Nanobody variants against ribosomal protein bL17

The target is large ribosomal subunit protein bL17 from Mycoplasmatota.

Target sequence: MANPKQLFRRNSEWWNHVERSLVTDVIIHSEITTTLERAKRIKSKIDKMIALGKINTLSSRRQAIKYLINKPSKDPKKDAVQYLFSVVAPKYKDRNGGYTRIIKVANRKGDNAKMAIIQLV

Starting nanobody, numbered sequentially rather than by an antibody scheme: EVKLVESGGGLVQPGGSLRLSCAASGRTSSIYLMGWYRQTPGKQRDLVAGINTYGSTFYGDSVKGRFTISRDNTKNTVYLQMNSLKPEDTAVYYCAASPLDSVRLYEIDYWGQGTQVTVSS

Every effect below comes from comparing predicted complexes, so structures and outcomes alike are computed, not measured.

1. With F58->N and Y106->S, predicted binding falls far below that of the starting design. In the start, binder F58 in CDR2 lies against target E13, W14 and H17. Binder Y106 in CDR3 rests on target L7, F8 and W15 and hydrogen-bonds to R41. The variant cannot be placed reliably on the target, so its contacts are unknown. Small polar side chains probably cannot cover what the rings covered, but this pair does not show how the damage is shared.

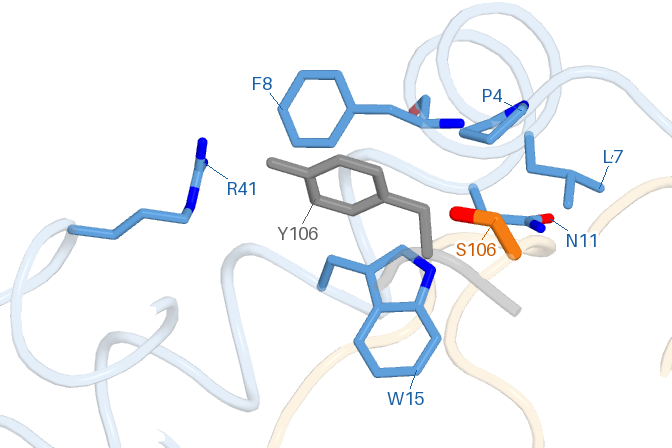
Y106->S laid onto the earlier design's pose near target L7, F8, W15 and R41, with the old side chain gray, the new one orange and target residues blue. Only one of the repeated predictions is pictured each time, with dashes for its possible hydrogen bonds; a bond that most other predictions lack is treated as absent in the text.

2. There is reason to expect that S98->L makes binding weaker than in the start, which remains the running best. Binder S98 in CDR3 both touches target W14 and hydrogen-bonds to it. Leucine has no hydroxyl and needs more room, so it may fit poorly beside the indole ring. That is only an inference, since no dependable pose emerges.

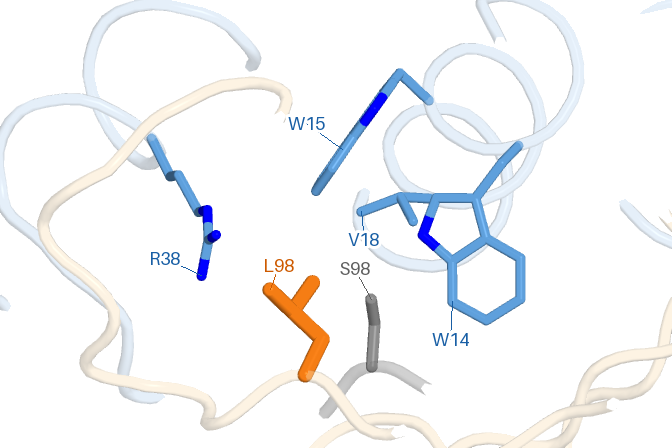
S98->L with target W14, W15, V18 and R38.

3. Here is the call for Y32->T: predicted binding is flat. Binder Y32 in CDR1 leans on target S21, which the shorter threonine hardly reaches. That contact seems to be worth little in this design. The mutation is not carried forward.

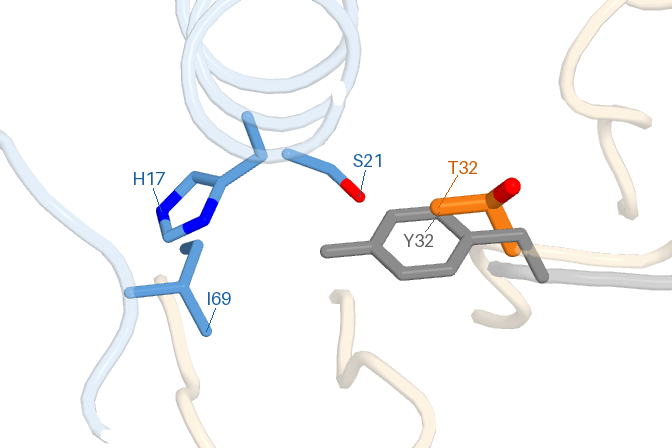
Y32->T with target H17, S21 and I69.

4. Modelled binding deteriorates sharply after F58->D. The binder gives up the ring that covers target E13, W14 and H17, and no trustworthy pose remains. Aspartate offers little surface to the target's rings and would put a negative charge near its E13, either of which could explain the drop. As a lone mutation, it shows that position 58 matters in its own right.

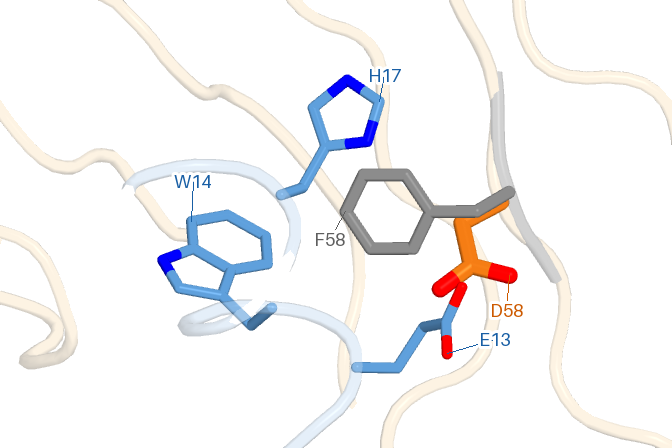
F58->D laid onto the earlier design's pose beside target E13, W14 and H17.

5. Combining F58->D with Y106->S is expected to make binding much weaker than in the running best. The binder loses its aromatic cover for both the target's W14 patch and its L7, F8 and W15 patch, and its placement is again uncertain. Because F58->D is already so damaging alone, this variant says little about the separate cost of serine at 106.

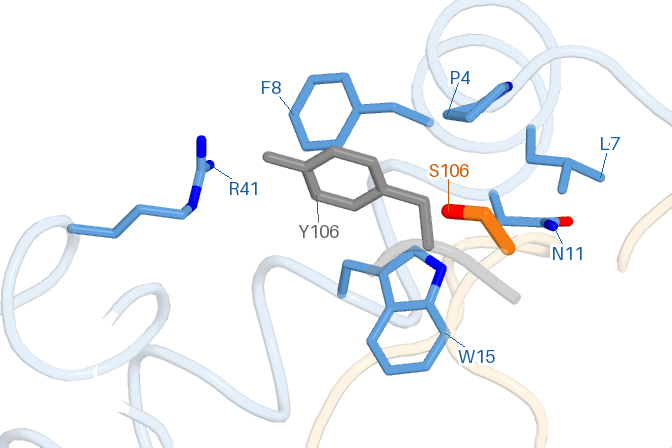
Y106->S laid onto the earlier design's pose among target L7, F8, W15 and R41.

6. For L33->T with F58->L, the call is that computed binding is far down. Binder L33 in CDR1 sits against target W14, H17 and V18, on the same helical stretch that binder F58 covers. There is no reliable pose to inspect, but both mutations plausibly thin the hydrophobic layer over that helix. Keeping position 58 nonpolar is not enough in this combination, although either change could be responsible.

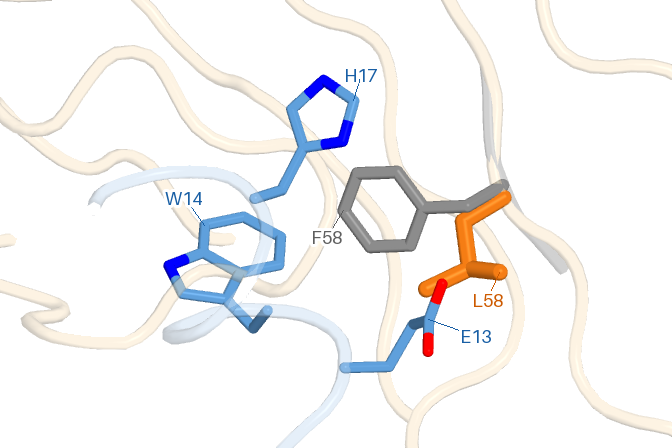
F58->L laid onto the earlier design's pose beside target E13, W14 and H17.

7. Predicted binding remains comparable after S56->M and L100->I. Binder S56 only grazes target H17, whereas methionine reaches target I69. At binder position 100, isoleucine trades target V18 for I32, keeps L22 and the backbone hydrogen bond to R38, and adds a backbone bond to T34. Elsewhere, binder Y32 picks up target L22 and D25, binder D101 meets target T34, and binder V103 leaves target A113. The added contacts bring no net gain, so the start stays the running best.

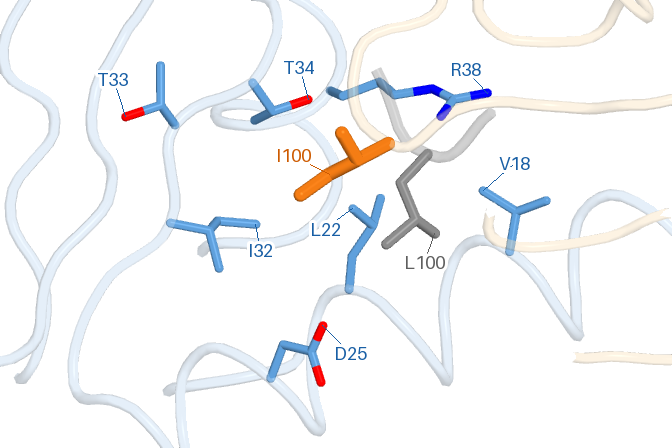
L100->I with target V18, L22, I32, T34 and R38.

8. There is reason to expect that V103->P makes binding stronger. Binder V103 in CDR3 rests against target D111 and A113, while proline only brushes these and target T35 and R108. The contacts do not explain the gain. Proline restricts the backbone, so it may help hold the loop in a suitable shape. This variant becomes the running best.

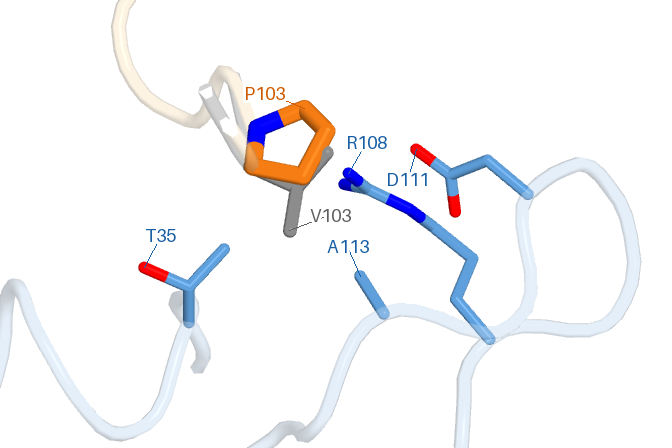
V103->P with target T35, R108, D111 and A113.

9. The call for P99->R is that predicted binding is up by a large margin. Binder P99 has no steady contact with the target, whereas arginine forms a salt bridge with target D111, despite lying near the positive charge of target R108. Binder R104 also gains a backbone hydrogen bond to target R38, and binder Y106 and I108 reach target R10 and W15, respectively. Some framework contacts with target R10, N11 and E13 disappear. The gain may reflect the charge pairing, a resettling of CDR3 once this proline is gone, or both. R99 joins P103 in the running best.

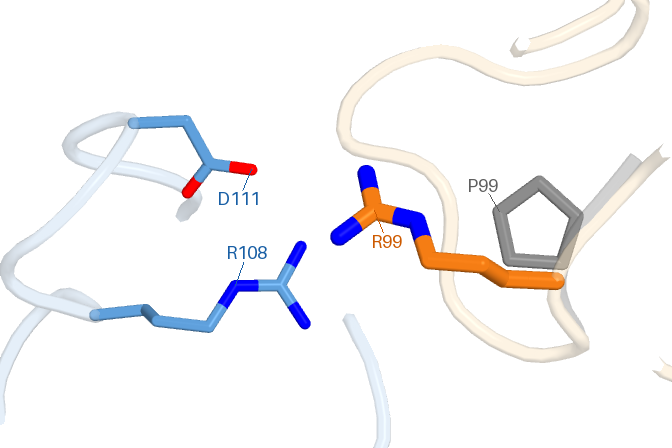
P99->R with target R108 and D111.

10. After S102->Q, modelled binding deteriorates greatly. Binder S102 makes a backbone hydrogen bond to target R38. Glutamine loses that bond and instead lies against target W15 and R38. Since glutamine has the same backbone atoms to offer, its longer side chain probably disturbs how this part of CDR3 sits. Serine stays.

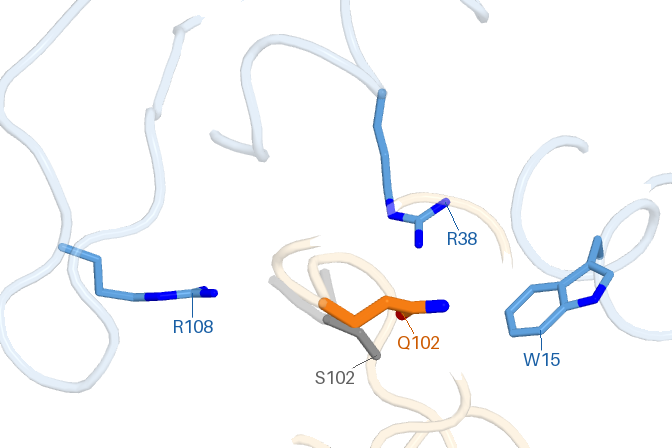
S102->Q with target W15, R38 and R108.

11. Together, L33->V and N52->F are expected to make binding stronger. Binder N52 in CDR2 scarcely reaches target H17 and I69, but phenylalanine spreads over target H17, V18 and S21. Valine at binder position 33 keeps target W14 and lets go of H17. The pose shifts, bringing binder Y32 onto target L22 with a hydrogen bond to D25, and binder L47 back onto target E13. Binder F58 loses target E13, binder L100 loses target V18, and binder S102 loses its backbone bond to target R38, so that bond is apparently dispensable. The smaller valine may make room for the new ring, but neither mutation is tested alone. Both enter the running best.

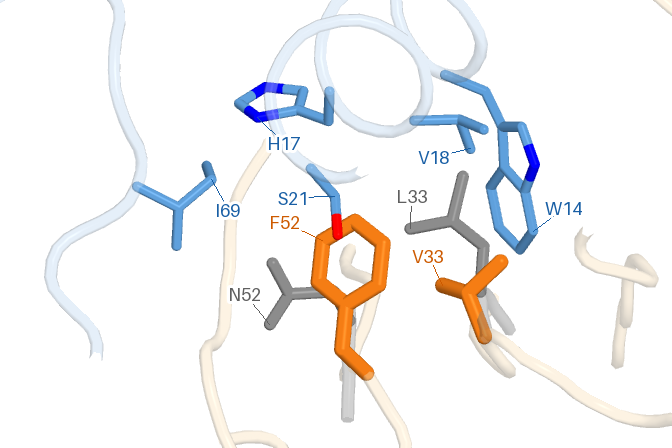
L33->V and N52->F with target W14, H17, V18, S21 and I69.

12. Here is the call for F52->T: computed binding is steeply down. Threonine keeps target H17 but no longer reaches V18 or S21. The pose shifts again, and binder Y32 and L47 lose the contacts they had just gained. A hydrogen bond from binder Y54 to target K71 and a salt bridge from binder R99 to target D111 re-form, without making up the difference. With binder V33 in place, a large ring at 52 appears important for seating the nanobody on the helix, and F52 is retained.

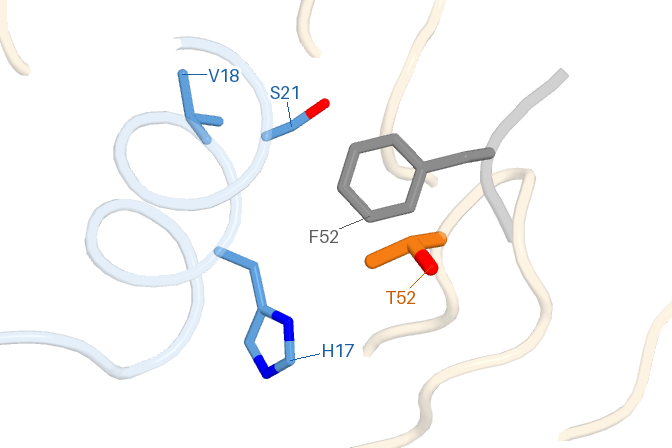
F52->T with target H17, V18 and S21.

13. Predicted binding deteriorates after R99->L. In the running best, binder R99 makes a backbone hydrogen bond to target R38 and lies near target R108, with no steady salt bridge to D111. Leucine keeps the backbone bond and removes the like-charge pairing, which sounds harmless. However, binder L100 comes away from target L22 and T34, and binder L105 loses its backbone bond to target E37. Arginine may therefore help by supporting the arrangement of its CDR3 neighbours, and it stays.

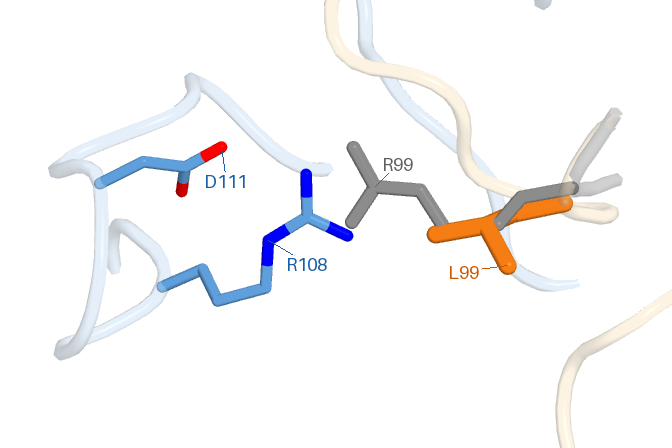
R99->L with target R108 and D111.

14. There is reason to expect that F52->M with Y106->F makes binding much weaker. Methionine touches only target V18, giving up H17 and S21. Phenylalanine at binder position 106 still covers target L7, F8, W15 and R41 and adds P4, but it lacks the hydroxyl to bond with R41, and its backbone bond moves from target N11 to W15. Binder A96, R99 and L100 also lose contacts with target W14, R38 and T34, respectively. Reduced helix coverage and the missing hydroxyl are both plausible causes that this pair cannot separate. Neither mutation is kept.

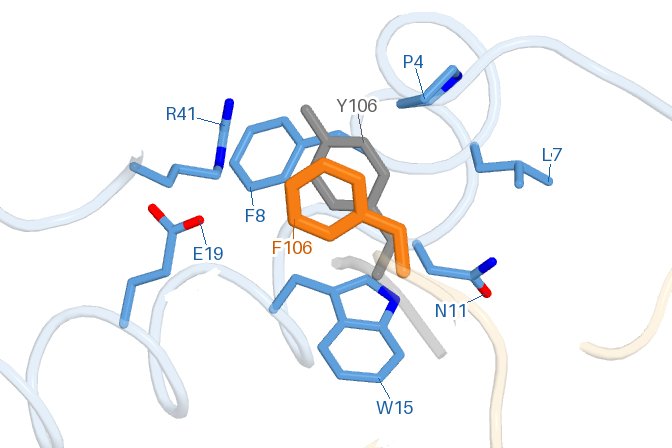
Y106->F with target P4, L7, F8, N11, W15 and R41.

15. For L105->D, the call is that predicted binding is far down. Binder L105 nestles among target W15, E37, R38 and R41, with backbone hydrogen bonds to E37 and R38. Aspartate forms salt bridges with target R38 and R41, but those backbone bonds go. Binder S102 also loses its bonds to target T35 and R38, and binder L100 leaves target T34. This site looks charged, yet it probably rewards nonpolar contact with the tryptophan and the carbon stems of the charged side chains. Aspartate is also costly to strip of water and may be repelled by target E37. Leucine stays.

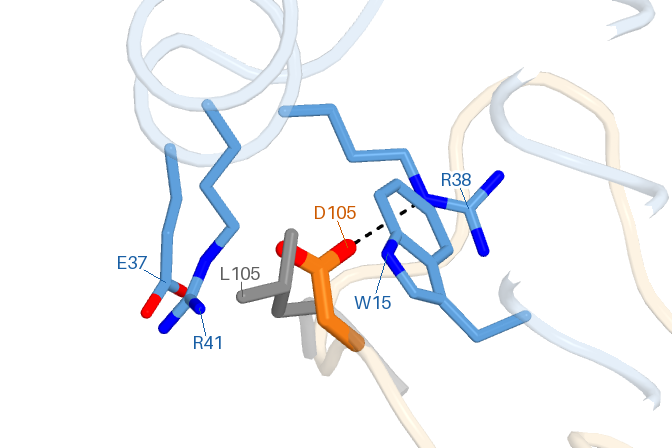
L105->D with target W15, E37, R38 and R41.

The best design overall is variant 11, which carries L33->V, N52->F, P99->R and V103->P. It is predicted to bind far better than the start, with a confidently modelled interface.

Final sequence: EVKLVESGGGLVQPGGSLRLSCAASGRTSSIYVMGWYRQTPGKQRDLVAGIFTYGSTFYGDSVKGRFTISRDNTKNTVYLQMNSLKPEDTAVYYCAASRLDSPRLYEIDYWGQGTQVTVSS

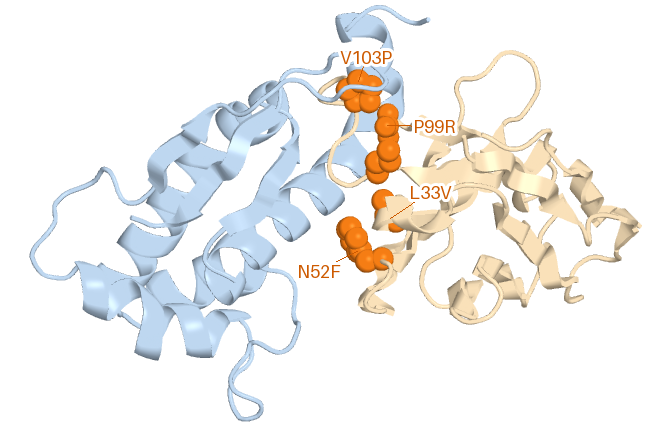
The whole final complex, with the target pale blue, the binder pale orange and the side chains that differ from the start as orange spheres.

The predictions favor broad aromatic coverage of the target helix around W14, H17, V18 and S21. Phenylalanines at binder positions 52 and 58 supply it, with valine at 33 alongside and a small hydrogen-bonding serine at 98 against target W14. Binder positions 32, 56 and 100 look more forgiving, at least for the substitutions tried in the starting design.

In CDR3, the predictions favor arginine at 99, compact serine at 102, proline at 103 and nonpolar leucine at 105, in a loop whose backbone hydrogen-bonds to target T34, T35, E37 and R38. Binder Y106 covers target L7, F8 and W15 and bonds to R41. It looks worth keeping, though it is only ever changed alongside another residue.

The changes to avoid are small polar or charged replacements for the rings at binder positions 52 and 58, extra bulk at 98 or 102, and giving up the hydrophobic fit at 105 for salt bridges to the target's arginines.